Shaping a minibinder against CFA/I fimbrial subunit D

The surface this binder covered on CFA/I fimbrial subunit D, a protein from Pseudomonadota, was a patch of short helices and the loops leading into them. It mixed greasy side chains with exposed backbone and polar residues, and the 93-residue binder met it mainly with its first and fourth helices.

Target sequence: MRGSTHARRRLADRVKMLLASDLSRRWTLAEIGEEIGSSPVYLTQVFKQVEGMPLYRYQLQLRLARALDLLGKMDDLSALAAELGFSSHSHFTNVFRQAYGRSPAEFRQSSRGMAPLIT

Starting binder: MSALELAALIHQELIQSPLSPKIMKEANKIYRKATKIAKKAEKKGSKKENIKAAKKILKLLEKLLKKTKSKTDRKGLKRAIKIVKEFIKELKK

Predicted starting complex, target first:
């Protein structure tokens, strides 16, 4: 009976492919559920089981990657934080620094295209 | 699953929704209340307390929906309400 395990992996893979298909889109859980044909509660449970992390953390990683794309395009870091769904500039800065080792402003000033390191 | 997880799910749903500034402000107030409700349920630790917390959160969202007129705002709130209802259904299993 590997169908439920296989089905759960397929669901998680479909969620990842969906999110990757449009990196600029701010996906809600309801929108993901509609596209996948699954309830938001079930898909988040399955995603955590299969991927080893909650869907919201995976989406946060995608938001931070989107931030790298936008840093050269948007001067207003508070507007950038809001665009990415963060509650404040300081929250965005803290999360970004935890992920990339420096603030968004410092990162934008230093270089583009440098892949972040997990510290 | 816990009511804290539910609070996080509905917050994520609402902040990604194209809500008007007025309704977003009200949604943020609900999120703060939901977090407090959920922390009380976490301290008690039972499935029953998490269901009670989820039902309180549901009432807060339903109250906001009743006074919300915009079609776009109502859609975002209805989606969040649906998440809470499914959460309660899953907890009762």
């Amino acid at each position: 009976m590997r169908g439920s395990t296989h089905a759960r992996r397929r669901l998680a893979d479909r969620v990842k492919m969906l999110l990757a298909s449009d990196l600029s889109r701010r996906w809600t859980l309801a929108e993901i559920g509609e596209e996948i044909g699954s309830s938001p509660v079930y898909l988040t449970q399955v995603f955590k089981q299969v991927e080893g992390m909650p869907l919201y953390r995976y989406q946060l990683q995608l938001r931070l990657a989107r931030a790298l794309d936008l840093l050269g395009k948007m001067d207003d870091l508070s507007a950038l934080a809001a665009e990415l769904g963060f509650s404040s500039h300081s929250h965005f800065t803290n999360v970004f620094r935890q992920a990339y080792g420096r603030s968004p402003a410092e990162f934008r000033q230093s270089s583009r295209g440098m892949a972040p390191l997990i510290t | 699953m816990s009511a804290l997880e539910l609070a996080a799910l509905i917050h994520q749903e609402l902040i990604q929704s194209p809500l008007s500034p007025k309704i977003m402000k009200e949604a943020n107030k609900i999120y703060r209340k939901a977090t407090k409700i959920a922390k009380k349920a976490e301290k008690k630790g039972s499935k029953k307390e998490n269901i009670k917390a989820a039902k309180k959160i549901l009432k807060l969202l339903e109250k906001l929906l009743k006074k919300t007129k915009s079609k776009t705002d109502r859609k975002g709130l209805k989606r969040a309400i649906k998440i809470v209802k499914e959460f309660i259904k899953e907890l009762k299993k």

All structures and shifts in binding described here were computed predictions, and none was checked by measurement. A script made changes to the binder, and each design was compared with the best so far, the incumbent.

The first design combined p.Glu13Asn and p.Ile15Ser in the first helix. Glu13 had hydrogen-bonded to the target's Thr28 and the backbone of Leu29 and Ala30, while Ile15 only grazed its Arg26 and Gly85. The design ranked lower, with no reliable placement on the target. Glutamate suits the exposed backbone at the start of a helix, and a shorter, neutral asparagine may have been a poor substitute, though either change could have mattered.

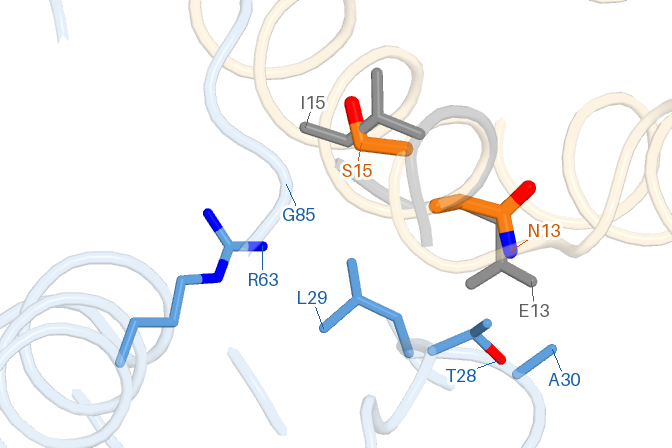
p.Glu13Asn and p.Ile15Ser overlaid on the incumbent's pose, with old side chains gray, new ones orange and target residues, including Thr28, Leu29 and Ala30, blue. In every panel, a dashed line is a polar contact in that particular model; the description keeps to bonds found in a majority of the models.

Next came p.Leu9Thr in the first helix and p.Glu86Gly in the fourth. Leu9 had rested against the target's Leu29 and Thr44, and Glu86 against its Val41. This pair ranked lower, and its binding mode was uncertain. Both changes removed contact surface, and glycine may also have loosened the helix.

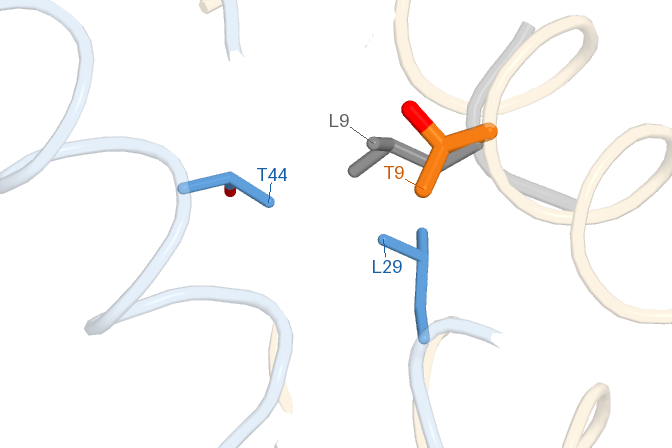
p.Leu9Thr overlaid on the incumbent's pose, beside target Leu29 and Thr44.

The changes p.Gln12Met and p.Gln16Met replaced two first-helix amides. Gln12 had touched the target's Tyr56 and hydrogen-bonded to Gln59, while Gln16 lay along its Arg26, Trp27 and Thr28 loop. The incumbent ranked higher. The new design found no dependable pose, perhaps because methionine offers little hydrogen bonding to this partly polar surface.

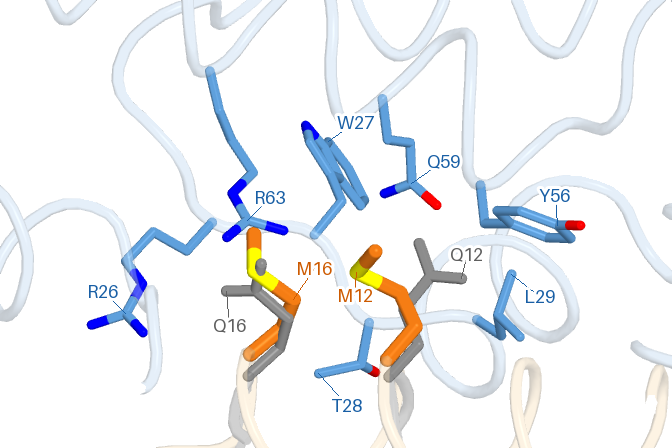
p.Gln12Met and p.Gln16Met with target Arg26, Trp27, Thr28, Tyr56 and Gln59.

With p.Glu13Asp and p.Ile15Met, the script revisited the glutamate bonded to the target's Leu29 and Ala30 backbone and the isoleucine near its Arg26. The result ranked lower and could not be placed with confidence. Aspartate kept the charge, hinting that reach mattered too, although the methionine's part was unknown.

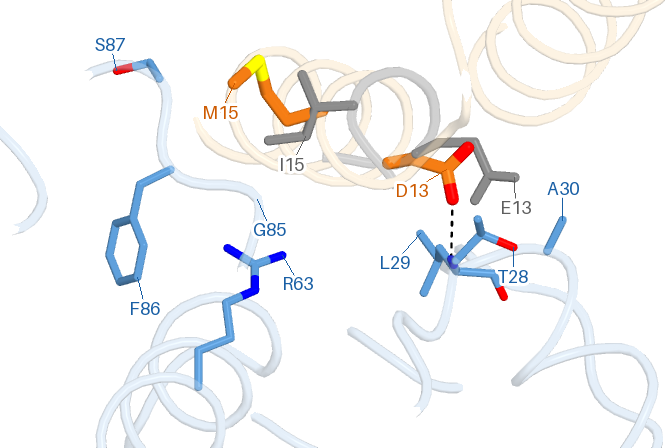
p.Glu13Asp and p.Ile15Met near target Thr28, Leu29, Ala30 and Gly85.

A single change, p.Glu86Leu, put a hydrophobic residue where glutamate had leaned on the target's Val41. It ranked lower, leaving the pose unresolved. Leucine seems a natural neighbor for valine, but this spot, close to the target's Ser39, apparently preferred the acid.

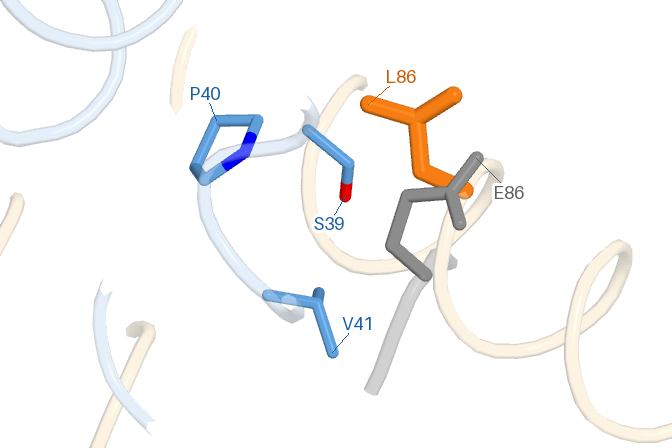
p.Glu86Leu beside target Ser39, Pro40 and Val41.

Then p.Gln16Asn shortened the amide lying along the target's Arg26, Trp27 and Thr28. This design ranked far higher and became the incumbent. Asn16 kept those neighbors and added a hydrogen bond to the Trp27 backbone. Elsewhere, the binder's Glu86 gained a hydrogen bond to target Ser39, while its Met1 left target Val41 and its Glu13 lost the bond to target Thr28. The shorter side chain may have let the whole binder settle differently.

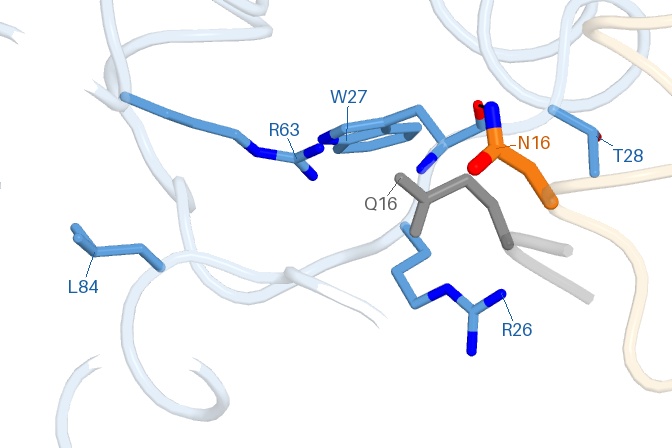
p.Gln16Asn with target Arg26, Trp27 and Thr28.

Near the start of the first helix, p.Glu5Tyr replaced a glutamate that formed a salt bridge with the target's Lys48. The ranking fell far lower, and no trustworthy pose emerged. Losing the charge pair, adding a bulky ring, or both could explain it.

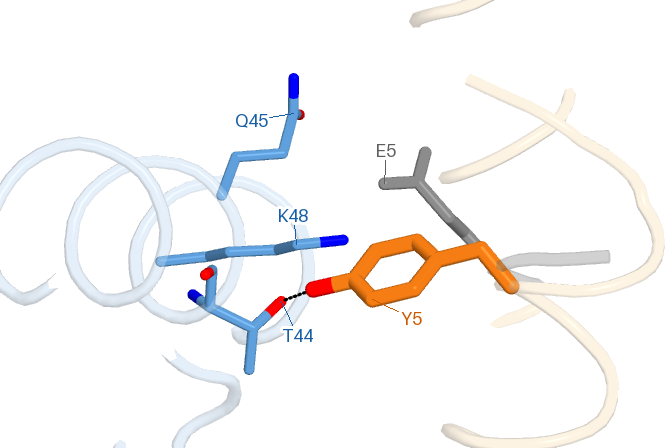
p.Glu5Tyr near target Thr44, Gln45 and Lys48.

Another design paired p.Met1Ala with p.Phe87Tyr. Met1, in the binder's opening loop, had touched the target's Gln45, and Phe87, in the fourth helix, its Val41. It ranked far lower, with the docking left in doubt. Alanine offered less surface and tyrosine brought a hydroxyl to a greasy contact, but their effects could not be separated.

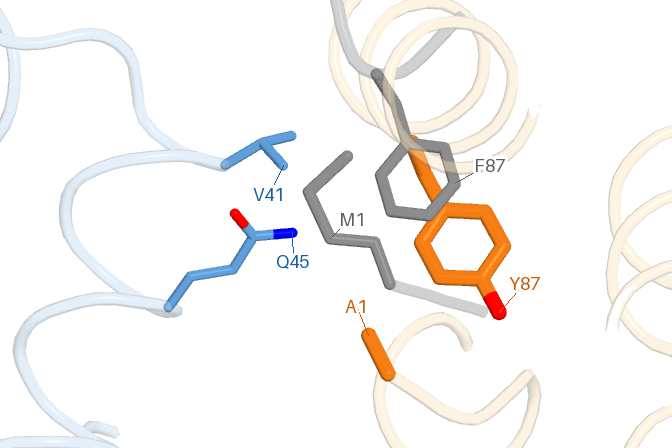
p.Met1Ala and p.Phe87Tyr with target Val41 and Gln45.

Two acids were exchanged in p.Glu5Gln and p.Glu86Lys. Glu5 had paired with the target's Lys48, and Glu86 had met its Ser39 and Val41. The incumbent ranked far higher than this design, which lacked a convincing pose. Glutamine cannot form a salt bridge and lysine cannot accept a hydrogen bond, so both contacts plausibly suffered.

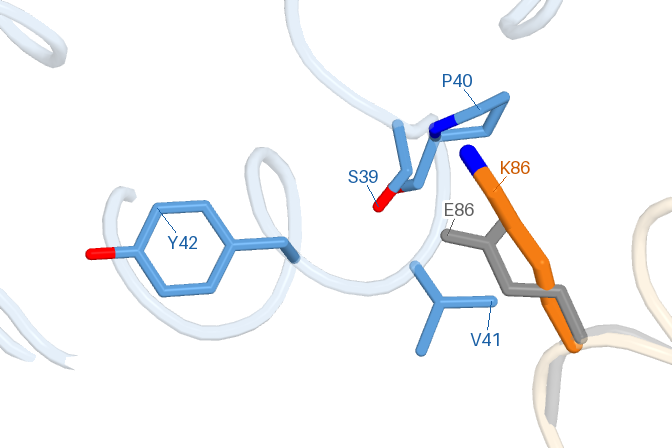
p.Glu86Lys overlaid on the incumbent's pose, beside target Ser39, Pro40, Val41 and Tyr42.

The script then combined p.Gln12Glu with p.Phe87Tyr. Gln12 now lay against the target's Leu29 and Tyr56, and Phe87 against its Val41. This design ranked far lower. Glu12 kept target Tyr56 and formed a salt bridge with Arg63 but left Leu29, which the binder's Glu13 picked up. Tyr87 hardly reached target Val41, and the binder's Arg79 lost its salt bridge with target Glu34. The new charge pair apparently did not repay the losses.

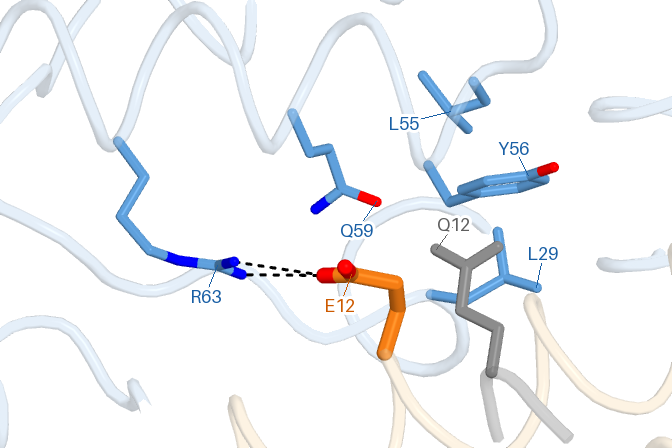
p.Gln12Glu among target Leu29, Tyr56, Gln59 and Arg63.

In p.Gln12Tyr and p.Arg79Ala, one side chain grew and another shrank. Gln12 had touched the target's Leu29 and Tyr56, while Arg79, in the fourth helix, had touched its Ala30 and paired with Glu34. Ranking higher, this design took over as incumbent. Tyr12 nestled against target Thr28, Leu29 and Tyr56 and hydrogen-bonded to Gln59 and the Trp27 backbone. Ala79 only brushed target Ala30, and the binder's Glu13 gained contact with target Leu29. A ring with a polar tip suited this mixed surface, although neither change was tested alone.

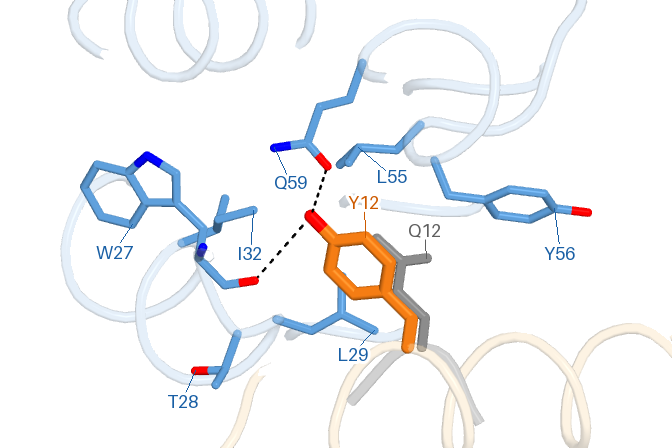
p.Gln12Tyr among target Trp27, Thr28, Leu29, Tyr56 and Gln59.

Next were p.Ser2Leu and p.Ala8Pro. Ser2, in the opening loop, had no lasting contact with the target, and Ala8, in the first helix, sat against its Tyr56. The pair ranked higher and was carried forward. Leu2 also found no steady partner, Pro8 stayed against target Tyr56, and the binder's Phe87 regained contact with target Val41. Proline often strains helices but can stack well on aromatic rings. Still, the contacts did not settle which change helped.

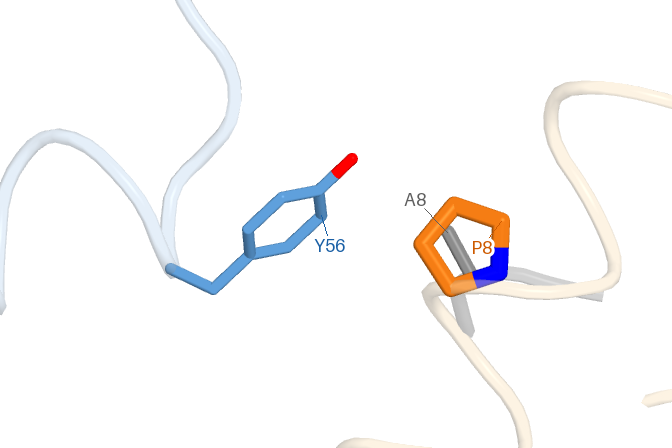
p.Ala8Pro beside target Tyr56.

The changes p.Pro8Ala and p.Ile83Ala trimmed the proline on the target's Tyr56 and a fourth-helix isoleucine against its Leu29 and Pro40. Far lower was the resulting rank, and the pose was unreliable. Earlier designs had docked with Ala8, which cast suspicion on the hydrophobic bulk lost at position 83 without proving it.

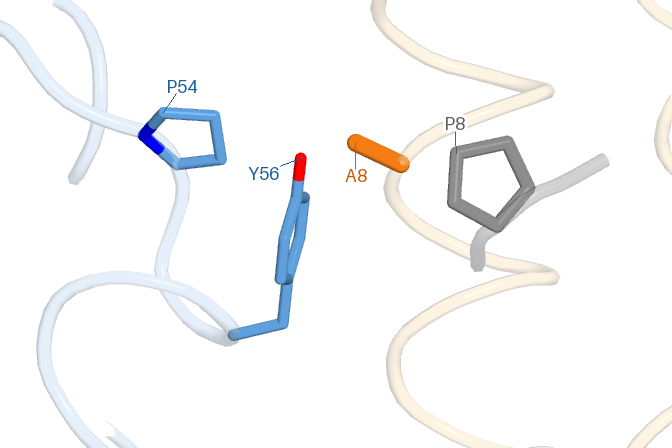
p.Pro8Ala near target Pro54 and Tyr56.

Serines arrived with p.Glu13Ser and p.Phe87Ser. Glu13 had touched the target's Thr28 and Leu29 and bonded to the Leu29 and Ala30 backbone, while Phe87 covered its Val41. The design ranked far lower and had no well-defined placement. Serine was probably too small for either job.

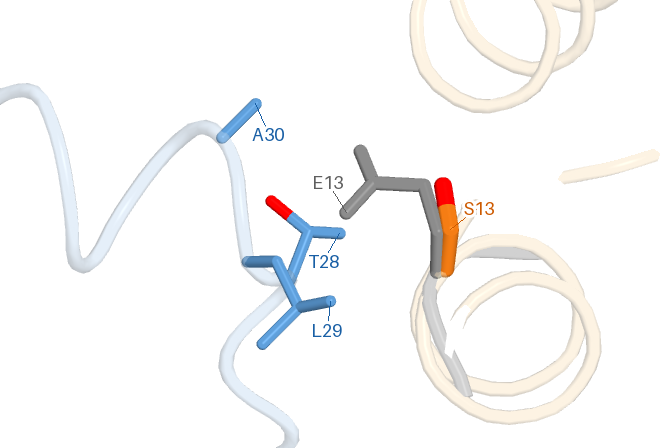
p.Glu13Ser overlaid on the incumbent's pose, near target Thr28, Leu29 and Ala30.

Together, p.Pro8Ala and p.Asn16Gln restored two starting residues. Pro8 had met the target's Tyr56, and Asn16 had lain along its Arg26 to Thr28 loop, bonded to the Trp27 backbone. This ranked far lower. Ala8 and Gln16 kept all those contacts, though the binder's Phe87 lost target Val41. The contacts explained little here, and suggested that the Trp27 bond alone had not been asparagine's advantage.

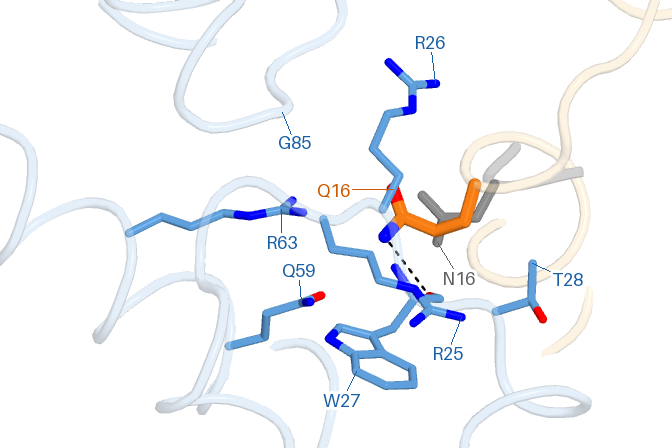
p.Asn16Gln with target Arg26, Trp27 and Thr28.

Another pair was p.Glu5Asp and p.Glu13Trp. Glu5 by now only skimmed the target's Lys48, whereas Glu13 still held the backbone of its Leu29 and Ala30. The design ranked far lower, with no credible pose. Tryptophan, bulky and unable to accept those hydrogen bonds, seemed the likelier cause.

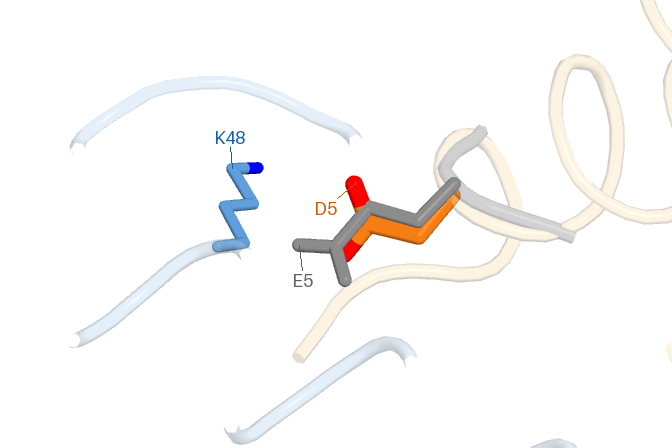
p.Glu5Asp overlaid on the incumbent's pose, near target Lys48.

Positive charges came with p.Tyr12Arg and p.Glu13Lys. Tyr12 had touched the target's Leu29 and Tyr56 and bonded to Gln59 and the Trp27 backbone, and Glu13 had bonded to its Leu29 and Ala30 backbone. These ranked far lower, and the binder's position became uncertain. The ring was gone, and lysine probably sat badly against backbone hydrogen-bond donors.

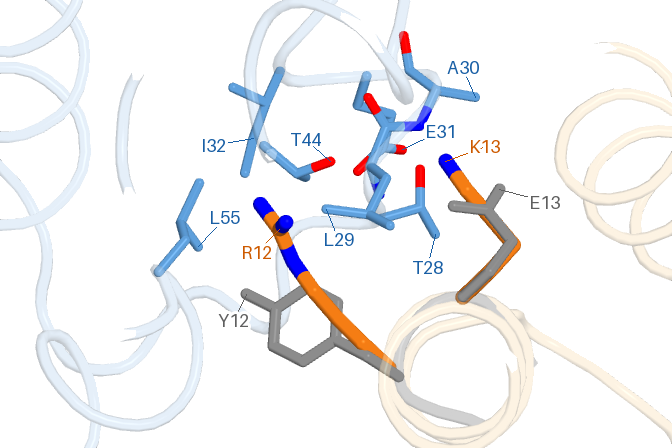
p.Tyr12Arg and p.Glu13Lys overlaid on the incumbent's pose, near target Thr28, Leu29, Ala30 and Leu55.

On its own, p.Glu86Arg reversed the charge of the residue touching the target's Val41 and hydrogen-bonding to its Ser39. It ranked far lower. Arg86 kept Val41 but lost the Ser39 bond, while the binder's Tyr12 gained contact with target Leu55. As with glycine, leucine and lysine here, the missing carboxylate was a plausible reason, since Ser39 sits at the positively polarized start of a helix.

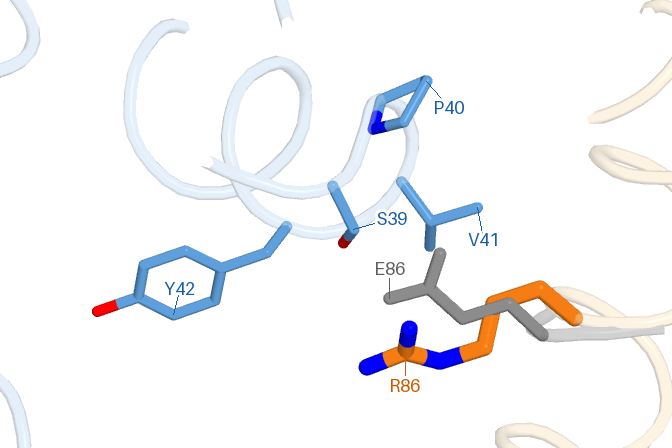
p.Glu86Arg beside target Ser39, Pro40, Val41 and Tyr42.

The script also tried p.Glu13Ala with p.Glu90His. Glu13 had bonded to the target's Leu29 and Ala30 backbone, while Glu90, in the fourth helix, scarcely reached its Val41. The design ranked far lower and gave no dependable complex. Alanine's inability to make the backbone bonds was the more obvious explanation, though histidine may have contributed.

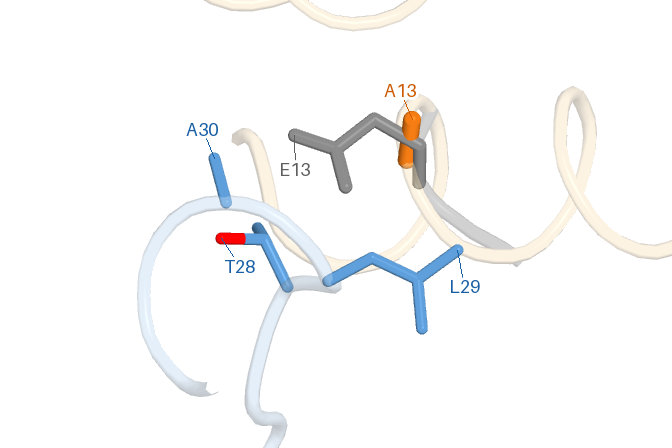
p.Glu13Ala overlaid on the incumbent's pose, near target Thr28, Leu29 and Ala30.

The best design overall therefore carried p.Ser2Leu, p.Ala8Pro, p.Gln12Tyr, p.Gln16Asn and p.Arg79Ala. It ranked far higher than the start, and its interface was predicted with confidence.

Final binder: MLALELAPLIHYELINSPLSPKIMKEANKIYRKATKIAKKAEKKGSKKENIKAAKKILKLLEKLLKKTKSKTDRKGLKAAIKIVKEFIKELKK

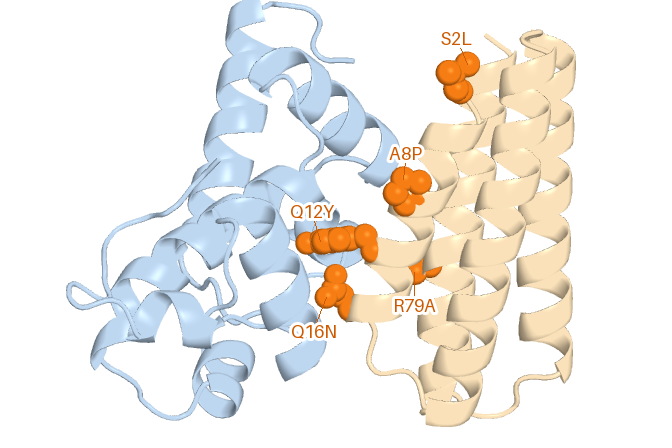
The final complex, with the target pale blue, the binder pale orange and side chains that differ from the start as orange spheres.

The predictions favored a hydrophobic center flanked by well-placed hydrogen bonds. The binder's Leu9 and Ile83 shared the target's Leu29, its Phe87 covered target Val41, and its Pro8 met target Tyr56. Binder position 12 suited tyrosine, which combined ring contacts with bonds to target Gln59 and the Trp27 backbone, although the evidence for all these residues came from paired changes. Single changes supported asparagine at binder position 16, along the target's Arg26 to Thr28 loop, and glutamate at 86, facing target Ser39. Every design that replaced the binder's Glu13, partner to the target's Leu29 and Ala30 backbone, ranked lower, though each carried a second change. The predictions thus argued for keeping those glutamates, and against positive charge at binder positions 13 and 86, tyrosine at 5 or 87, and small side chains in the hydrophobic center.